Minibinder mutations against a Candidatus Wolfebacteria RNA 2',3'-cyclic phosphodiesterase

The starting design was a 63-residue minibinder that set its C-terminal helix against the target's strands, while its own strands reached the surrounding loops. All structures and outcomes were computed, with each effect derived by comparing predicted interfaces, and nothing was measured.

Target phosphodiesterase: MKKSLFIAINIPPEAIEAVRQLLQADSATYPDLYANARMTPSQDWHITVLYLGEQEEHSIDVIERIITDVARQITIPQLAIKMLTTAPPHRPPRMIWATLLAESNTVLGTFKKGVLQELANHAIHPQGEQFANFNGHITLARLPEGRKIADHAIALAHTIPIPVARIDIMETHLESTGAKYSIVRSIPLLHE

Starting design: MAKLIREYDRERDGKTYHVRVFRTRNKSGKIIWIVIVTDKYGRVRIYEIDSDSELVDFIAEGV

The two are predicted to dock like this:
């Protein structure tokens, strides 16, 4: 049996509240930008690390072990949000993202590369296997199509920390109006 | 050659769309995804996606 999977960092409650307050302030300051936007529910906020796509259910234990082993070799520190921005870059905007500090992206990119190497060693073929420069983000809103949207970027005076206690293997359950996510495995990160 | 990796129907604002996601390579050899969205009247919208996060977002909330 196959499941549609991706690897993600779900946003902890203290960071959710800080981002919610930031988003409230930005939407109050720029109401035209957020007009008719579809806001992502905060329980769905996450940073995607790697899209796996359809995978055999029996591979999940191996994927979990790979993530665990890579996380022991590559420490994922506290991440930090630096900016709200229209997204994607270099194309007509379709979303509002919270984006990360460059240092956070470097570590997550190194972690993703380690996972990709180990997946290949176990003949597990993610549908998103291509690594590019990692641009970690949280999607906060989807903007209406067909509207002229000017680029928007607000650099935070103080970054919002995201403590990372675990990395999750997520399943996507398609429904008619969107998708639901469930956590299939939760891999705690060990500090010390 | 483009390979179909996901195919589903989506309802948005009372309208129905058929979504097909193809994995392919662009001119520089980078893996990308082409998403073809067709409404019930046969009108087509095409999206190019070049990152894992955008793909996850589109499958969840796009259209």

In the binder's helix, L55, V56 and I59 gathered on target Y51, and D57 hydrogen-bonded to target H137 and T139. Each design below was compared with the parent sequence, meaning the best one up to that point. Mutations always refer to the binder.

The first design was Y47F/V63N. Y47, on the fourth strand, had rested on target R94 and E145 and hydrogen-bonded to the latter, while V63 only grazed target R38. The pair rendered the binder far less potent in the prediction. F47 kept only the R94 contact, and N63 hardly reached the target. Losing the polar link to E145 may have been costly, but neither mutation was tested alone.

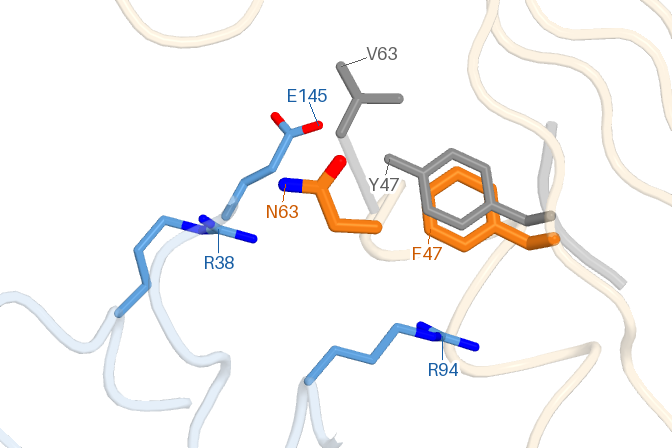
Y47F/V63N near target R38, R94 and E145, with old side chains gray, new ones orange and target residues blue. Throughout, dashed lines are the polar contacts of just the one model drawn; the text follows the consensus of the predictions, so the two can differ.

E61D shortened an acid just past the helix, whose backbone had hydrogen-bonded to target R38. With it in place, the binder was predicted to outbind the parent sequence. D61 made salt bridges and backbone hydrogen bonds with both R38 and R142 of the target, suggesting that a shorter side chain fitted better beside these arginines. E61D was carried forward.

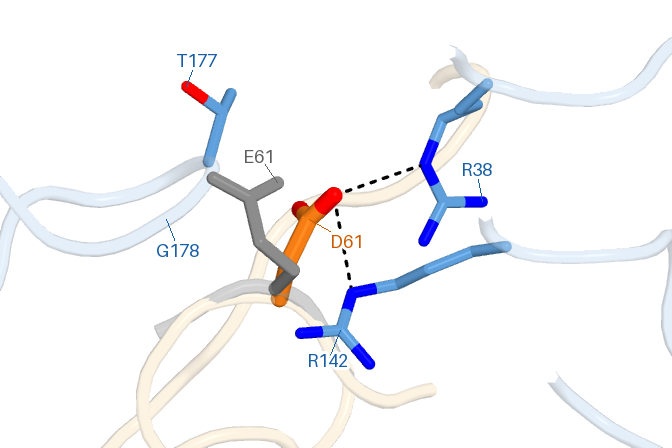
E61D with target R38 and R142.

D50E lengthened a loop residue that had formed a salt bridge with target R91. In silico, affinity was on par with the parent sequence. E50 made the same bridge, so either length seemed acceptable, and the parent stood.

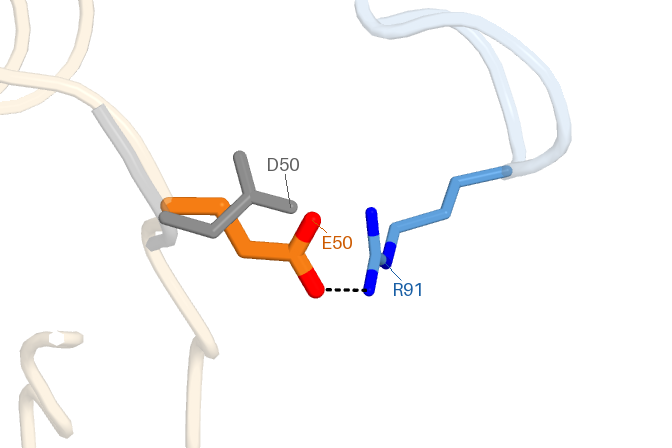
D50E with target R91.

R6K changed a first-strand residue that had hydrogen-bonded to target S4 and lain against target L174. Our model estimated that binding was essentially unchanged. K6 preserved both contacts and added a salt bridge to the target's E54, to no evident benefit. It was not kept.

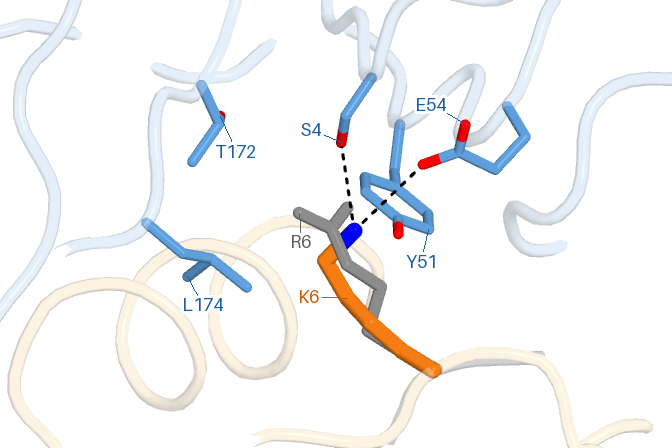
R6K with target S4, E54 and L174.

E11Y replaced a first-strand residue that had touched target S176 and paired with it backbone to backbone. The prediction was that it left the interaction about as strong, so it was dropped. Y11 retained the pairing and also touched target T177. A main-chain bond can survive a change of side chain, which probably explains the tolerance.

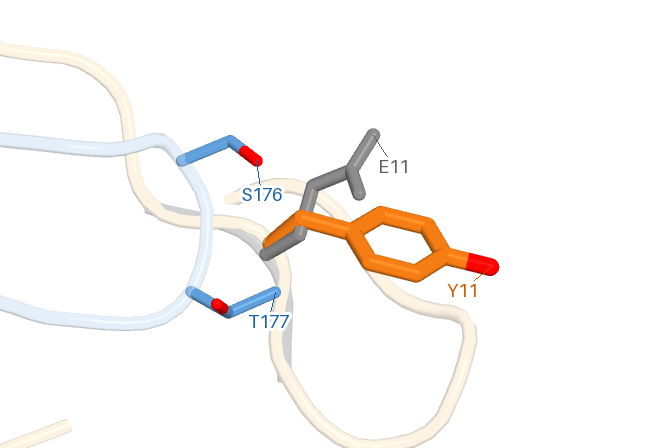
E11Y with target S176 and T177.

R6Y/E11Q revisited both positions, where R6 had met target S4 and L174, and E11 target S176. With this pair, the modelled interaction was severely undermined. Y6 held its old partners and reached target Y51, while Q11 kept only the backbone bond. Elsewhere, binder I5, R23 and W33 lost contacts with the target's Q127–E129 loop. The new ring may have displaced the binder, though the mutations were not separated.

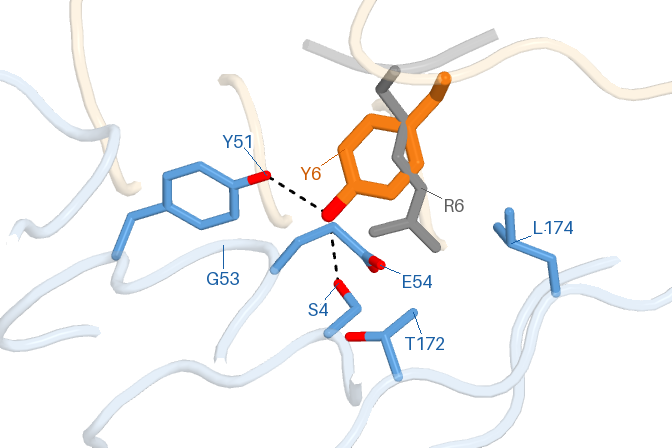
R6Y with target S4, Y51 and L174.

D52S/S53Y altered the start of the helix. D52 had nestled against target L50, Y51, G128 and E129 and formed a salt bridge with K112, while S53 had hydrogen-bonded to the target's T48 backbone. The pair made the binder much less potent, as modelled. S52 lost the salt bridge and most of the packing. Y53 touched target T48, F134 and H137 and bonded to V49 and K112, but these contacts did not compensate. The lost acid, the added bulk or both could have been responsible.

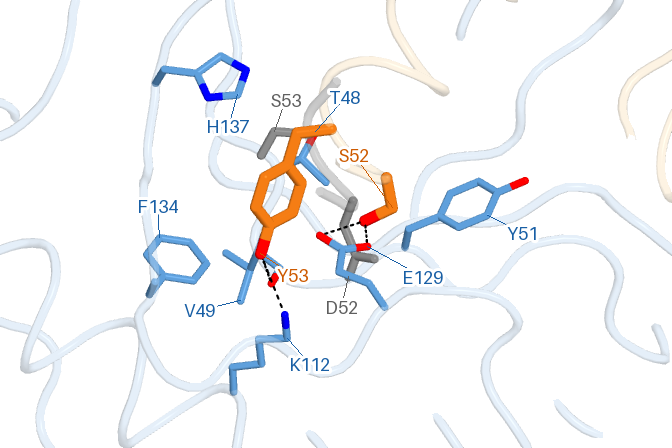
D52S/S53Y with target T48, Y51, K112, E129, F134 and H137.

Y47K/D50E replaced the tyrosine lying on target R94 and E145, along with the aspartate paired with target R91. With both in place, the binder appeared in the model to outbind the parent sequence. K47 formed a salt bridge with E145 despite the nearby positive charge of R94, while E50 only brushed R91 and E129. Since D50E alone had been neutral, the lysine was the likelier source of the gain. Both mutations were carried forward.

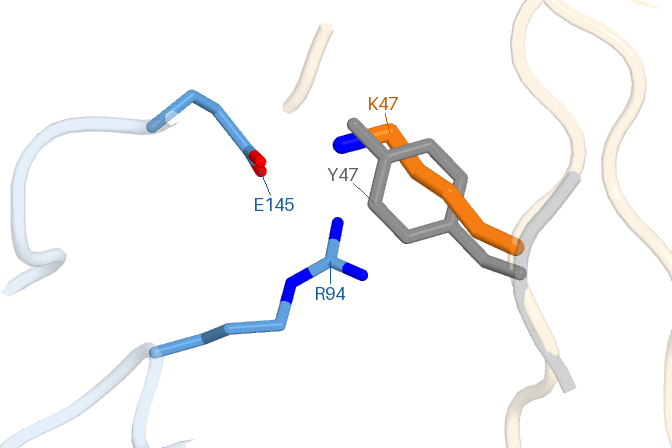
Y47K with target R94 and E145.

S53G removed a helix side chain that by then touched and hydrogen-bonded to target H137. In silico, affinity improved over the parent sequence. G53 made only faint contact with target T48 and H137, so new bonds did not explain the gain. The spot may simply have been cramped, which would also fit the earlier result with tyrosine. S53G was carried forward.

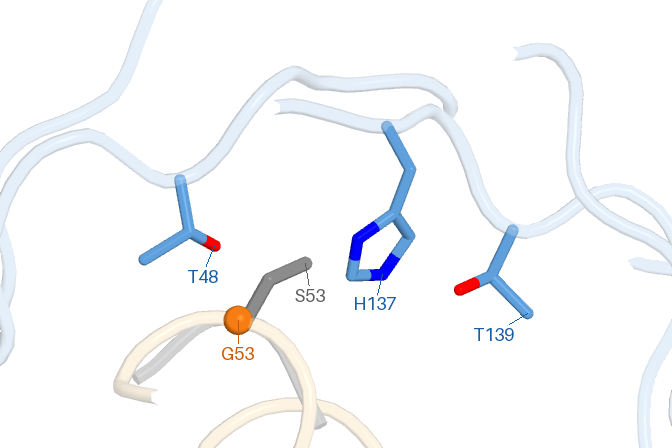
S53G with target T48, H137 and T139.

D9S changed a first-strand residue that had scarcely reached target S176. Our model estimated no real change in binding. S9 was just as peripheral, which probably left it little to contribute, and it was not adopted.

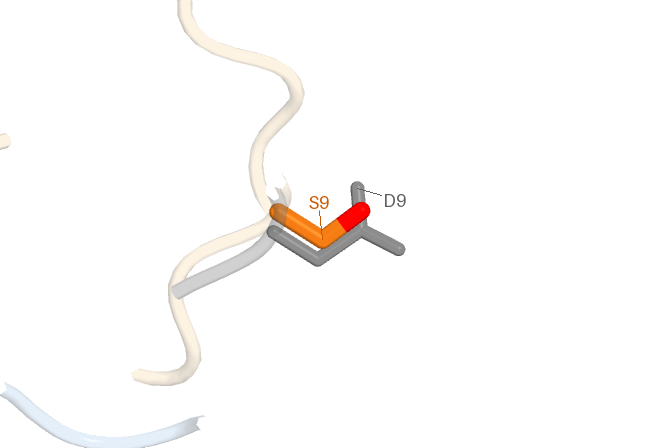
D9S, with no target residue close enough to be drawn.

R10Y replaced the neighbouring arginine, which had lain along target T177 and G178. Its predicted effect was to weaken the interaction greatly. The binder shifted, Y10 landed on target E145, and binder E11 lost its backbone pairing with target S176. The flexible arginine had apparently helped seat this strand in a way the ring could not.

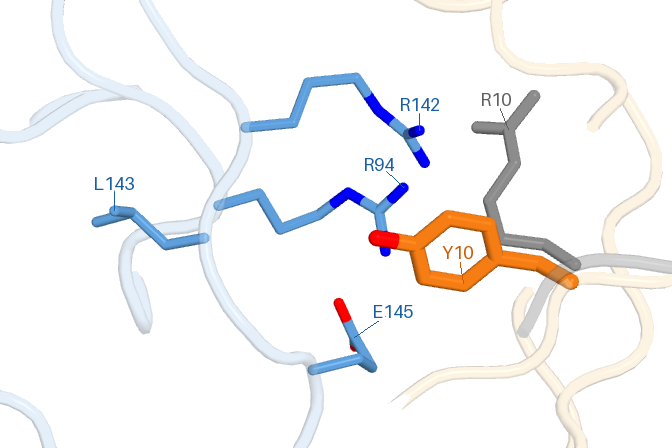
R10Y with target R94, R142 and E145, the old binder overlaid on the new pose.

A60R enlarged a residue at the helix's end whose backbone had paired with target A179. The computed interaction was undisturbed overall, and the parent stood. R60 kept that bond, touched target Y181 and formed a salt bridge with target D44. However, binder D57 and D61 each lost a salt bridge, perhaps cancelling the gain.

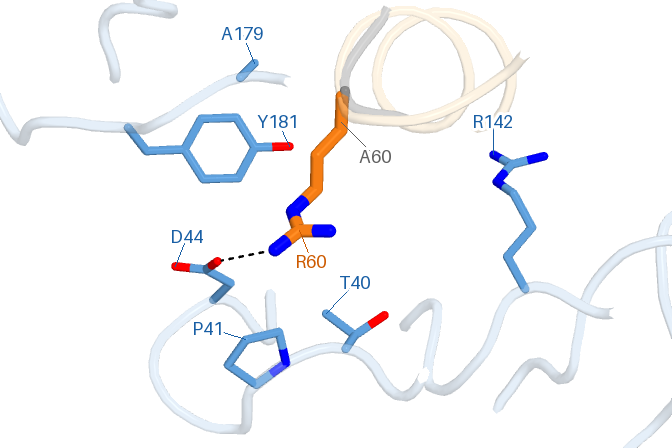
A60R with target D44, A179 and Y181.

D61N removed the charge that had paired with target R38 and R142. It left the binder neither more nor less potent in the prediction and was not kept. N61 lost both bridges and only skimmed target R142 and Y181, while binder V56 and A60 gained contact with Y181. The earlier benefit of E61D may therefore have owed more to length than to the salt bridges.

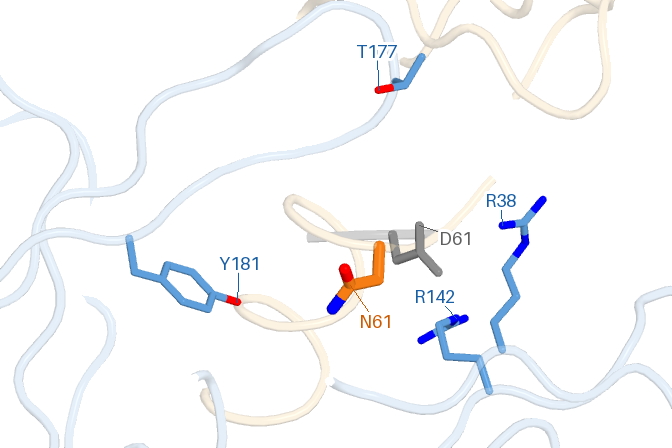
D61N with target R38, R142 and Y181.

E50M replaced a loop acid that, in the current parent, leaned on target R91 and formed a salt bridge with it. With methionine in place, the binder was expected to match the parent sequence. M50 still lay against R91, so the charge seemed dispensable. E50 stayed.

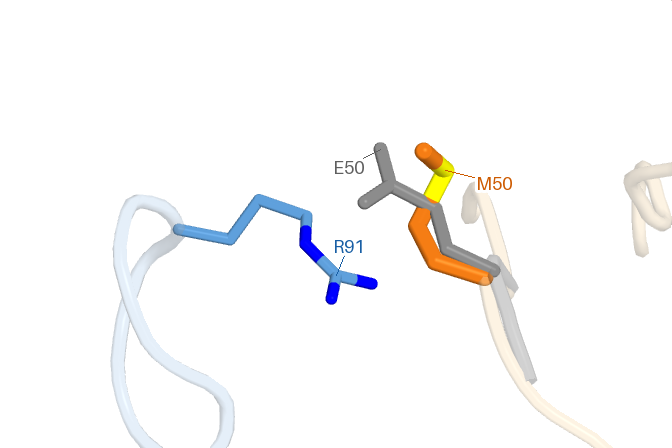
E50M with target R91.

R6I/A60S changed the arginine contacting target S4 and L174 and the alanine paired with target A179. In silico, affinity was level with the parent sequence, which was retained. I6 kept only the L174 contact, while S60 preserved the backbone pairing and hydrogen-bonded to target Y181. Either both changes mattered little or they offset each other.

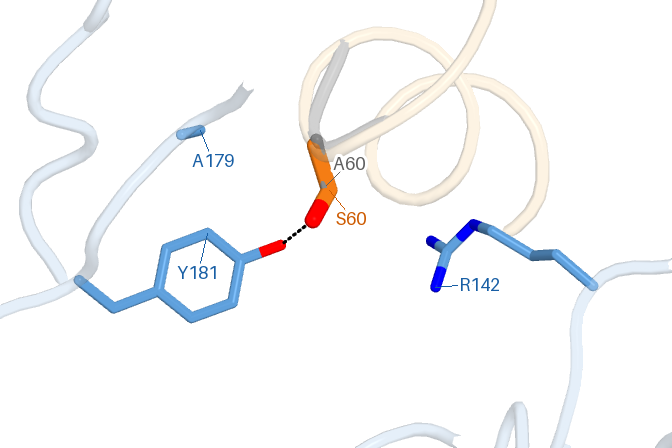
A60S with target R142, A179 and Y181.

E54L replaced a helix residue that had formed a salt bridge with target R91 and rested on target W97. Our model estimated that binding was sharply diminished. No reliable pose emerged, so new contacts could not be assessed. Leucine cannot pair with arginine, and this acid may have been needed to position the helix.

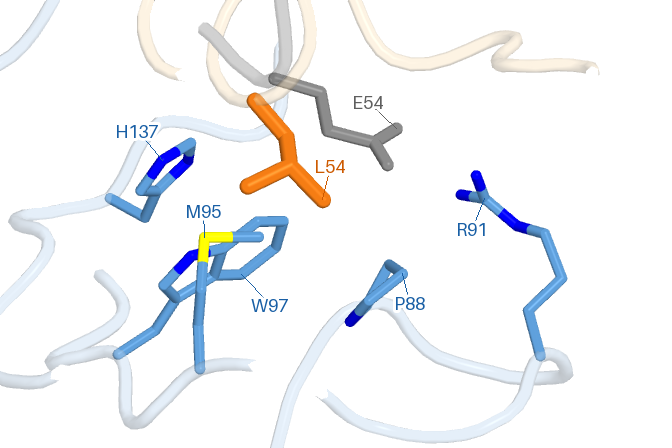
E54L overlaid on the earlier design's pose, with target R91, M95 and W97.

The best design overall carried Y47K/D50E/S53G/E61D. It had a confidently modelled interface and was predicted to bind far better than the start.

Final sequence: MAKLIREYDRERDGKTYHVRVFRTRNKSGKIIWIVIVTDKYGRVRIKEIESDGELVDFIADGV

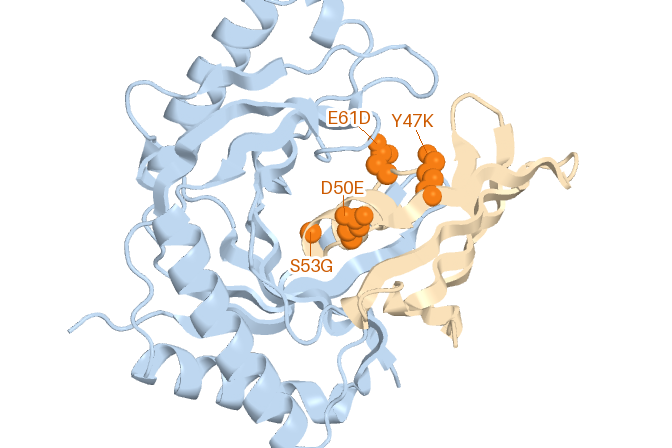
The final complex, with the target pale blue, the binder pale orange and side chains that differ from the start as orange spheres.

The predictions favored a binder anchored by its helix, with an acid at 54 for target R91 and minimal bulk at 53. The best design also retained D52 against target K112, D57 against H137, T139 and R142, and hydrophobic residues at 55, 56 and 59 around Y51, although none of these was varied alone. Around the helix, the predictions favored lysine at 47 facing target E145, a short polar residue at 61 near R38 and R142, and arginine at 10 along T177 and G178.

Positions 9, 11, 50 and 60 tolerated substitution, as did 6 with lysine, but added contacts there brought no predicted gain. The changes to avoid were tyrosine at 10, leucine at 54 and the pairs Y47F/V63N, R6Y/E11Q and D52S/S53Y.